The target is an 8-oxoguanine DNA glycosylase/AP lyase from a Candidatus Bathyarchaeota archaeon: MRDGFVRGLVDRRVSEFLSVYGAGDRRWFEELVFCILTANSSAETGIRCVEALKARGLIFDGSVGDVARVLREAGHRFWRVRAGFIVGARRWVPGLRARVLSFGEPVAMRRWLVSRIKGIGWKESSHFLRNVGILDVAIIDRHILRVMREYGLISWSGRTLTESRYLRYERILKGIAEELGIPVGVLDLYLWYIRTGKVLK

The starting binder is a nanobody (VHH): QVQLVESGGGLVRPGGSLRLSCAASGSVANLYSIGWYRQAPGKQRELVARIIIFGLLNYADSVKGRFTISRDNAKNAVYLQMNSLKPEDTAVYYCNARVKLYSSYQYWGQGTQVTVSS

This is the structural model for those sequences.
Amino acid sequence: MRDGFVRGLVDRRVSEFLSVYGAGDRRWFEELVFCILTANSSAETGIRCVEALKARGLIFDGSVGDVARVLREAGHRFWRVRAGFIVGARRWVPGLRARVLSFGEPVAMRRWLVSRIKGIGWKESSHFLRNVGILDVAIIDRHILRVMREYGLISWSGRTLTESRYLRYERILKGIAEELGIPVGVLDLYLWYIRTGKVLK
Amino acid sequence: QVQLVESGGGLVRPGGSLRLSCAASGSVANLYSIGWYRQAPGKQRELVARIIIFGLLNYADSVKGRFTISRDNAKNAVYLQMNSLKPEDTAVYYCNARVKLYSSYQYWGQGTQVTVSS
Repeated sequence: MRDGFVRGLVDRRVSEFLSVYGAGDRRWFEELVFCILTANSSAETGIRCVEALKARGLIFDGSVGDVARVLREAGHRFWRVRAGFIVGARRWVPGLRARVLSFGEPVAMRRWLVSRIKGIGWKESSHFLRNVGILDVAIIDRHILRVMREYGLISWSGRTLTESRYLRYERILKGIAEELGIPVGVLDLYLWYIRTGKVLK
Repeated sequence: QVQLVESGGGLVRPGGSLRLSCAASGSVANLYSIGWYRQAPGKQRELVARIIIFGLLNYADSVKGRFTISRDNAKNAVYLQMNSLKPEDTAVYYCNARVKLYSSYQYWGQGTQVTVSS
């Protein structure tokens, strides 16, 4: 695998994440909506759906029914439930960035997100933090779990992870990332590139 | 238990090439890492190139673009293609394998000398 080409793609994506860190509440909420839409779905589906909602002015406004219709038309499998999650989450938009950052440590940030925002579990909250430039979190989806199990790093049963197991598996990935000299939130991009040939978010 | 035997070292002029081989006594497919370190006289042993878990590649900055590591799982072998060699690359090159993350289970070969000199 050629280090320089892939690294260039990854570095560009990471620069994009870091630029979001300094952005405001509305940009952070767009990323949160993206993460709600990638749950049990693909990044491609999430991107398509966010773009469709933005084109219609439906990220911050509009009824659950309007959001649901656009998500259905964009081909989201879970359009009805996710529309409710997105509209319900709008209450957090004022002061979102400062509130998340006030918890200090990424574990505490994720605990708040998981407890307060429907449709956001440990994988989604980690994905959100990474995408807004908080890179010291691992995004542990089913693909990553299968790979970790195949290499004998974990004995994953196939079920959704508890907080405790998520953090334990994250520590394993942090060890690997440290040896590579990258943040663990960046490691995900390389692992997905190996599988797909693409560097998404 | 993994036994590692290096070969392919020698004397070469600056700008030349060498290919190092590491024959392993067992499978190299599922190791945490396998690769090459080098030690020049009076220097600490340093990473050159390795294949780590998930198939990720890790090169020292000083060799990027000049050295290529590869693995042949069927032959239980790892190779280091060294191009555009410089006098600074003169060292004993060691094959190294690590079985587990956070473990002291490391295996070293005997080393093979690479000398780059006019």

The site is mostly helical. The target presents hydrophobic side chains, including Val147, Met148, Tyr151, Leu153, Ile176, Leu180 and Leu191, alongside the acidic Glu150 and Glu179. The starting binder meets the hydrophobic surface mainly with CDR2, while its Tyr32, Arg50 and Arg98 gather around Glu179. Residues are numbered sequentially along each chain, without an antibody numbering scheme.

All structures and binding effects described here are computed, and none has been measured. Each mutant is built on the best design so far, called the working design, and compared with it.

What happens with N30K+I52L? Predicted binding is much stronger. The binder's Asn30, in CDR1, has no lasting contact, whereas the longer Lys30 lies against the target's Tyr151 and brings a positive charge near Glu150. In CDR2, Leu52 keeps the contact that Ile52 has with the target's Leu180. The binder's Tyr32 also gains Ile176, and its Leu56 gains Leu187. The lysine's reach is a plausible cause, though the reshaped side chain at 52 may share the credit. This mutant becomes the working design.

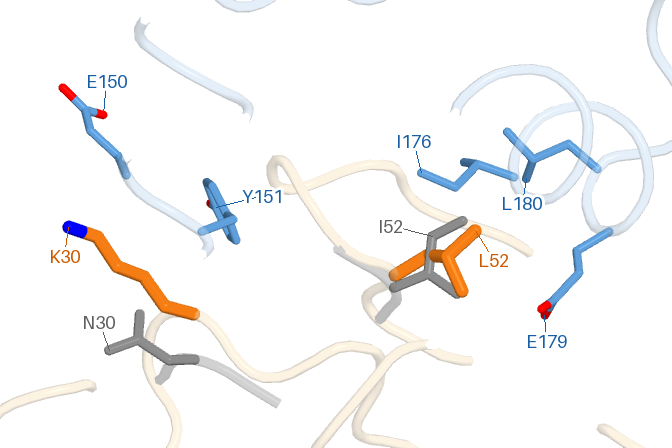
N30K+I52L near the target's Glu150, Tyr151 and Leu180, with old side chains in gray, new ones in orange and target residues in blue. Only one of the repeated predictions is pictured each time, with dashes for its possible hydrogen bonds; the description keeps to bonds found in a majority of the models.

How does K30N+Y32F compare? The pair is predicted to impair binding. Back as asparagine, binder position 30 only grazes the target's Glu150 and Tyr151. Phe32 still rests against Ile176 and Glu179, but without a hydroxyl it cannot make tyrosine's hydrogen bond to Glu179. New contacts from the binder's Phe54 and Leu101 apparently fail to compensate. Either loss could matter, and both Lys30 and Tyr32 stay.

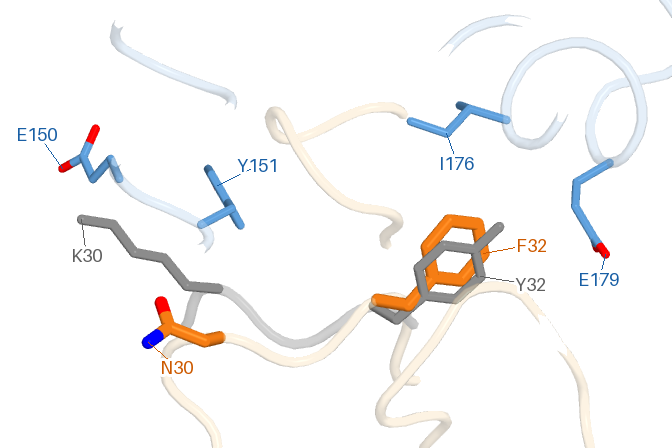
K30N+Y32F beside the target's Glu150, Tyr151, Ile176 and Glu179.

What does L101Q do in CDR3? Predicted binding is improved. The binder's Leu101 sits against the target's Leu153 and Ile172, while Gln101 only brushes Ile172, Gly175, Ile176 and Glu179. These lighter contacts do not explain the gain, although a polar amide may suit a partly exposed position better than leucine does. Because the change comes alone, the credit belongs to it, and Gln101 joins the working design.

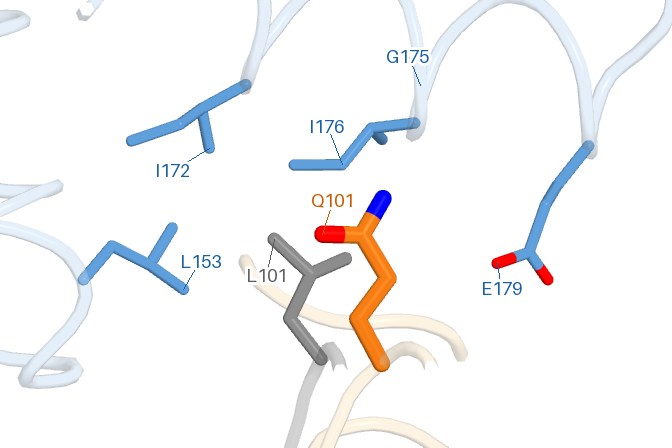
L101Q with the target's Leu153, Ile172, Gly175, Ile176 and Glu179.

What about A29S+Y32P in CDR1? Predicted binding is sharply reduced. The binder's Ala29 has only a faint contact with the target's Tyr151, and Ser29 has none that persists. Pro32 gives up both the tyrosine's packing against Ile176 and Glu179 and its hydrogen bond. Farther away, the binder's Leu56 loses Leu187 and Ile194, and its Asn58 loses Leu180. Proline probably does most of the harm, by removing the ring and constraining the backbone, but it is not tested alone. Neither change is kept.

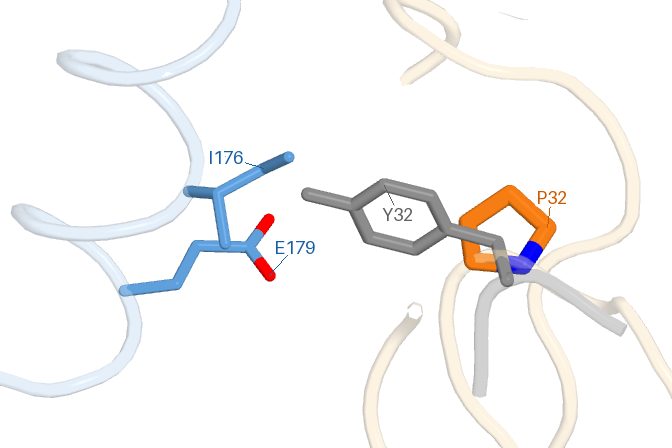
Y32P next to the target's Ile176 and Glu179.

How does CDR2 respond to L56W+N58I? These changes are expected to hurt a great deal. In the working design, the binder's Leu56 nestles among the target's Leu180, Leu187, Leu191 and Ile194, and its Asn58 leans on Leu180. The mutant cannot be placed reliably on the target, so its contacts are unknown. Tryptophan may be too large for the space leucine fills, or isoleucine may disturb the neighboring strand. The working design stands.

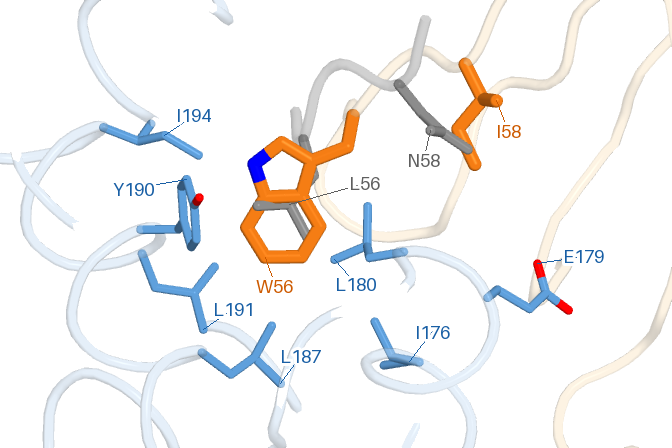
L56W+N58I with target residues including Leu180, Leu187, Leu191 and Ile194.

What follows from Y59F+Y102F, which removes two hydroxyls? Predicted binding is essentially unchanged. The binder's Tyr59 contacts the target's Asp3, while Phe59 just skims Met1. Position 102, in CDR3, has no persistent contact with either ring. Both hydroxyls therefore seem dispensable, but with nothing gained the mutant is set aside.

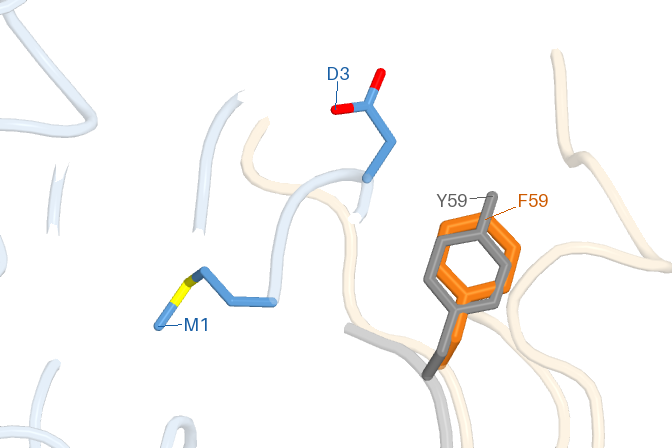
Y59F near the target's Met1 and Asp3.

What is the effect of R50Q+N58S? Predicted binding is weaker. The binder's Arg50 forms a salt bridge with the target's Glu179 and a hydrogen bond to its backbone. Gln50 still hydrogen-bonds to Glu179 but has no charge to pair with it. Ser58 trades asparagine's contact with Leu180 for a hydrogen bond to the Glu179 backbone, and the binder's Leu56 loses Leu187. The likely lesson is that neutral hydrogen bonds do not make up for the lost salt bridge and packing. Arg50 and Asn58 remain.

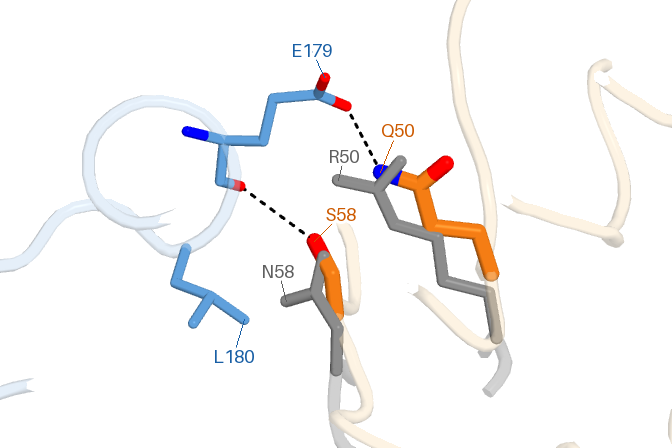
R50Q+N58S beside the target's Glu179 and Leu180.

Where does G55D+Y59A+Y102D lead? The combination is predicted to be advantageous. The binder's Asp55, like the glycine it replaces, makes only glancing contact with the target's Tyr151 and Ile194. Ala59 drops the contact with Asp3, and position 102 still has no regular partner. The contacts offer no explanation. Aspartate may favor the turn in CDR2, or losing a contact near the acidic Asp3 may let the binder settle differently, but these are guesses. All three changes are carried forward.

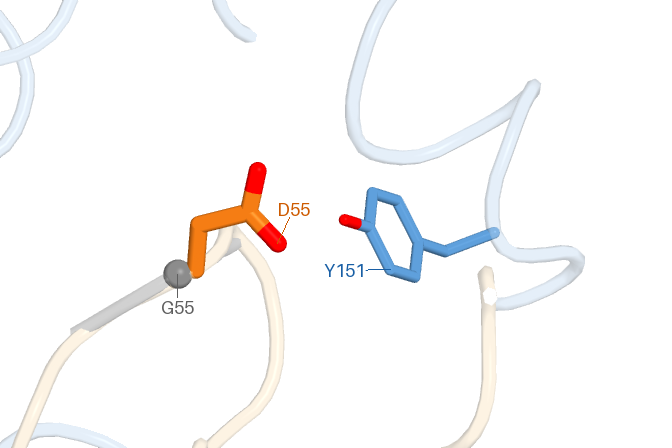
G55D near the target's Tyr151.

How does the binder take L52F+N58I? Predicted binding falls steeply. The binder's Phe52 keeps leucine's contact with the target's Leu180 and extends to Glu179, while Ile58 touches Leu180 as asparagine does. Meanwhile the binder's Arg50 loses both its salt bridge and its hydrogen bond to Glu179, and its Phe54 loses its packing against Tyr151. The new ring may crowd the arginine out, although Ile58 could also be responsible. Both changes are discarded.

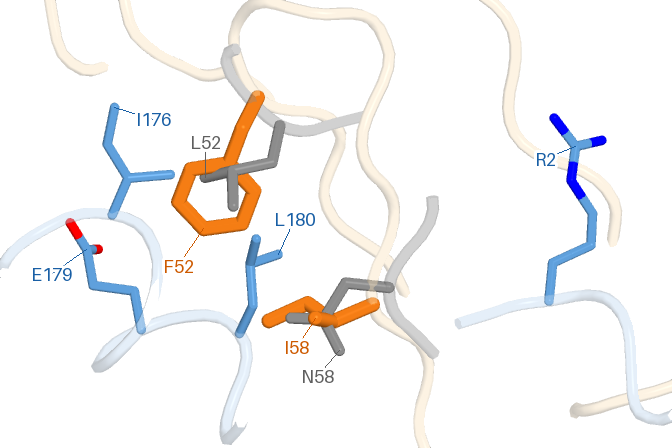
L52F+N58I with the target's Arg2, Ile176, Glu179 and Leu180.

What comes of V28I+I53V? Predicted binding is stronger. Binder position 28 makes no sustained contact before or after. Val53, in CDR2, keeps isoleucine's contacts with the target's Tyr151 and Ile176 but lets go of Leu153, which the binder's Tyr32 now reaches. The binder's Phe54 and Asp55 also gain backbone hydrogen bonds with Tyr151. Trimming position 53 may let the loop sit closer, though an indirect effect of Ile28 cannot be excluded. This is the new working design.

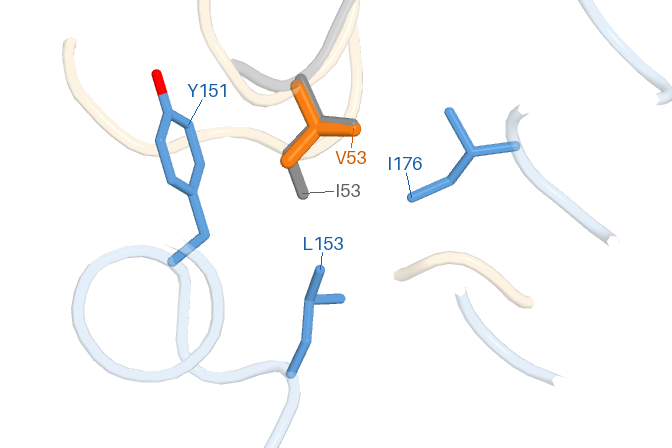
I53V among the target's Tyr151, Leu153 and Ile176.

What does R50F+Q101E bring? It is predicted to be severely damaging. The binder's Phe50 makes none of arginine's bonds to the target's Glu179. Gln101, which in the current working design hydrogen-bonds to the Ile172 backbone, becomes a glutamate with no stable contact. This fits the chemistry, since a carboxylate cannot donate a hydrogen bond as an amide can, and the nearby Glu179 may repel it. The binder's Tyr32 and Asp55 lose interactions too, while Leu56 and Asn58 gain some. The mutant is dropped.

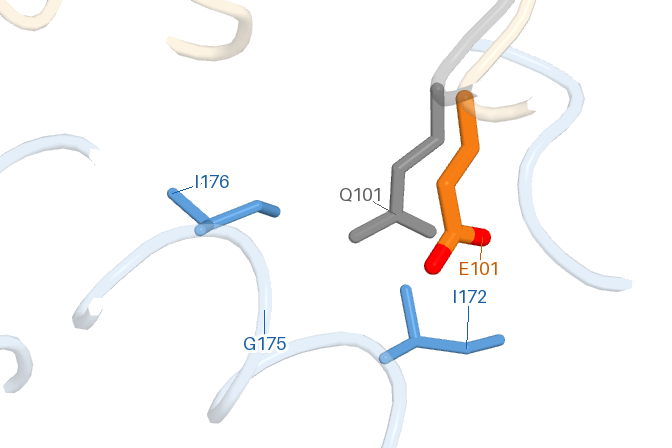
Q101E beside the target's Ile172, Gly175 and Ile176.

How does F54L+N58G fare? Predicted binding is far weaker. The binder's Phe54 fills a pocket lined by the target's Val147, Met148, Tyr151, Leu153, Leu173, Ile176 and Leu191. Leu54 no longer reaches Leu173 or Ile176, and the backbone hydrogen bond with Tyr151 disappears. Gly58 gives up Leu180 and only brushes Met1. An underfilled pocket is the likeliest cause, with glycine's flexibility perhaps adding to it. The working design keeps Phe54 and Asn58.

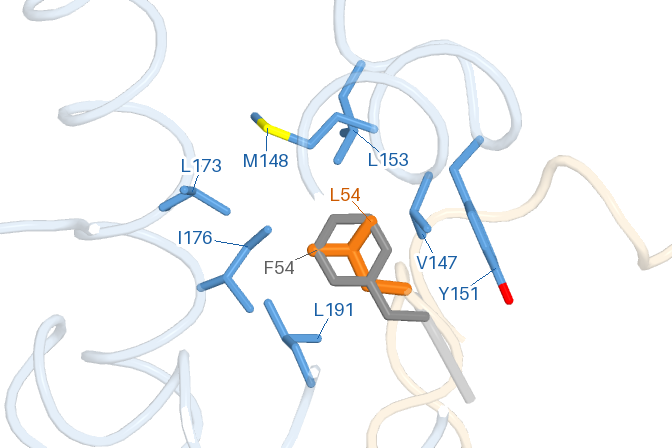
F54L among the target's Val147, Met148, Tyr151, Leu153, Leu173, Ile176 and Leu191.

What happens when L56F+R98Y adds two rings? The pair is predicted to impair binding greatly. The binder's Phe56 keeps the target's Leu187 and Leu191, gains Leu180 and Tyr190, and loses Ile194. In CDR3, Tyr98 forfeits arginine's salt bridge with Glu179 and finds no replacement. The salt bridge that the binder's Lys30 makes with Glu150 in the working design also goes, as does Arg50's hydrogen bond to the Glu179 backbone. Lost charge pairing, a shift forced by the larger residue at 56, or both could account for this. Neither change is adopted.

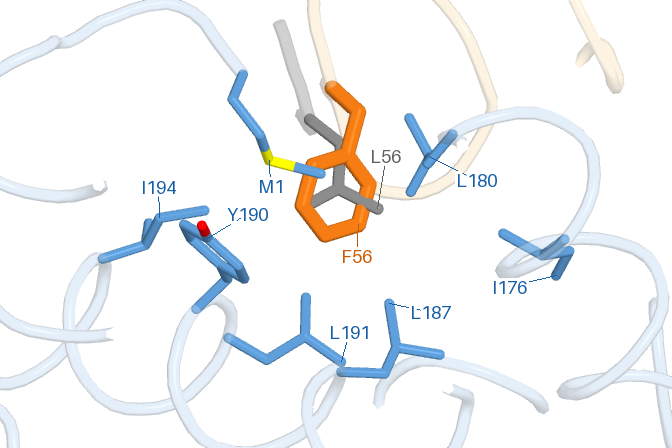
L56F with target residues including Leu180, Leu187, Tyr190, Leu191 and Ile194.

What does R50Q+V53Y do? Predicted binding is greatly reduced. No dependable placement emerges, so new contacts cannot be read. The mutant removes the binder's Arg50 charge from the target's Glu179 and puts a large ring where Val53 fits against Tyr151 and Ile176. The earlier mutant containing R50Q suffers less, which suggests, without proving, that Tyr53 adds a problem of size. The working design stays as it is.

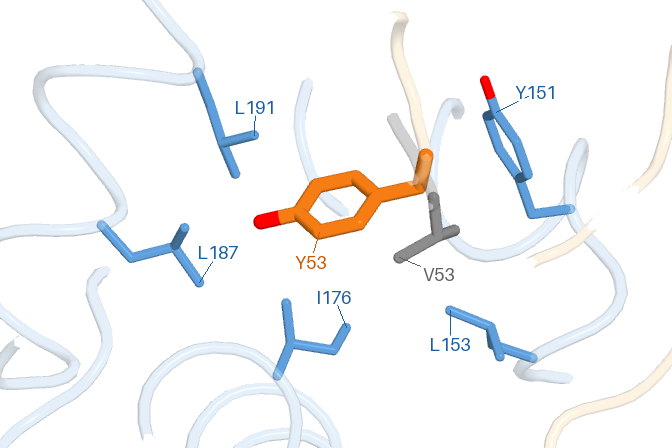
V53Y, laid onto the earlier design's pose, with the target's Tyr151, Leu153, Ile176, Leu187 and Leu191.

What if D55G+Q101L restores two starting residues? The reversal is expected to hurt. The binder's Gly55 lacks Asp55's backbone hydrogen bond with the target's Tyr151, and Leu101 merely grazes Ile172 where glutamine hydrogen-bonds to its backbone. The binder's Lys30 also loses its salt bridge, and Tyr32 loses Leu153. This agrees with the earlier gain from L101Q but leaves the share of position 55 open. Asp55 and Gln101 are retained.

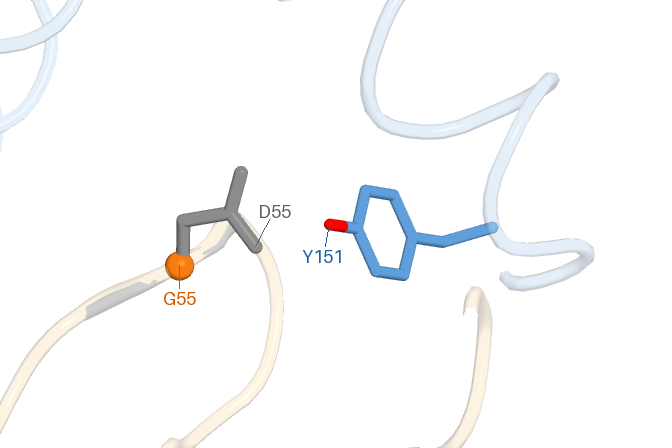
D55G next to the target's Tyr151.

What is the result of V53W on its own? Predicted binding is much weaker. Beyond valine's partners, the target's Tyr151 and Ile176, the binder's Trp53 reaches Val147, Met148, Leu153 and Leu173, while its Lys30 loses Tyr151. The added partners all line the pocket used by Phe54, so tryptophan probably competes for occupied space. Touching more of the target need not mean fitting it better, and Val53 stays.

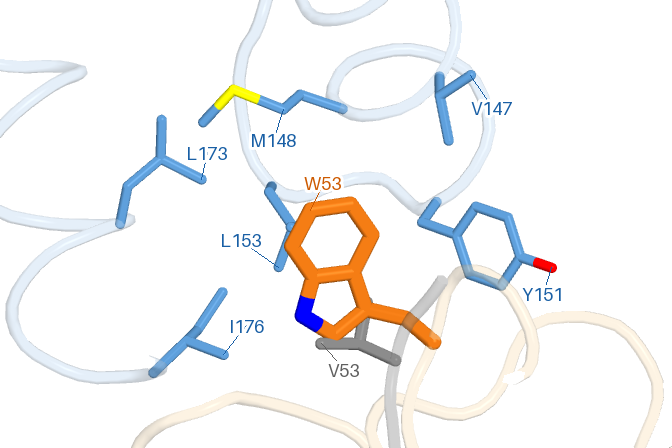
V53W among the target's Val147, Met148, Tyr151, Leu153, Leu173 and Ile176.

The best design overall carries V28I+N30K+I52L+I53V+G55D+Y59A+L101Q+Y102D. Its predicted binding is far stronger than that of the starting nanobody, and its interface is modelled with confidence.

Its sequence is: QVQLVESGGGLVRPGGSLRLSCAASGSIAKLYSIGWYRQAPGKQRELVARILVFDLLNAADSVKGRFTISRDNAKNAVYLQMNSLKPEDTAVYYCNARVKQDSSYQYWGQGTQVTVSS

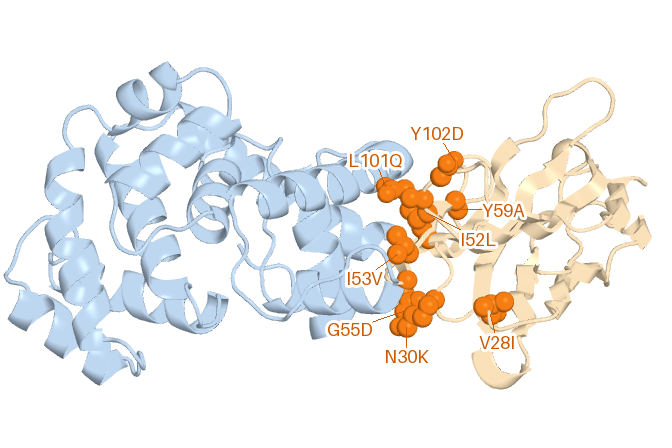
The whole final complex, with the target in pale blue, the binder in pale orange and the side chains that differ from the start as orange spheres.

Against this target, the predictions favor a closely fitted hydrophobic CDR2. The binder's Phe54 fills the main pocket, with a small valine at 53 and leucines at 52 and 56 covering the surface from the target's Tyr151 to Leu180 and Ile194. Around this core they favor complementary polar groups: the binder's Arg50, Arg98 and Tyr32 at Glu179, Lys30 at Glu150 and Tyr151, and a neutral glutamine at 101 for the Ile172 backbone. Asp55 and Asn58 accompany the best fit, though their individual value is uncertain, and positions 59 and 102 appear not to need aromatic side chains.

The predictions disfavor bulk at binder position 53, which is shown directly for tryptophan. On the less direct evidence of combined changes, they also disfavor aromatic rings at 52 or 56, a smaller residue at 54, proline at 32, glutamate at 101, and the removal of either arginine facing the target's Glu179.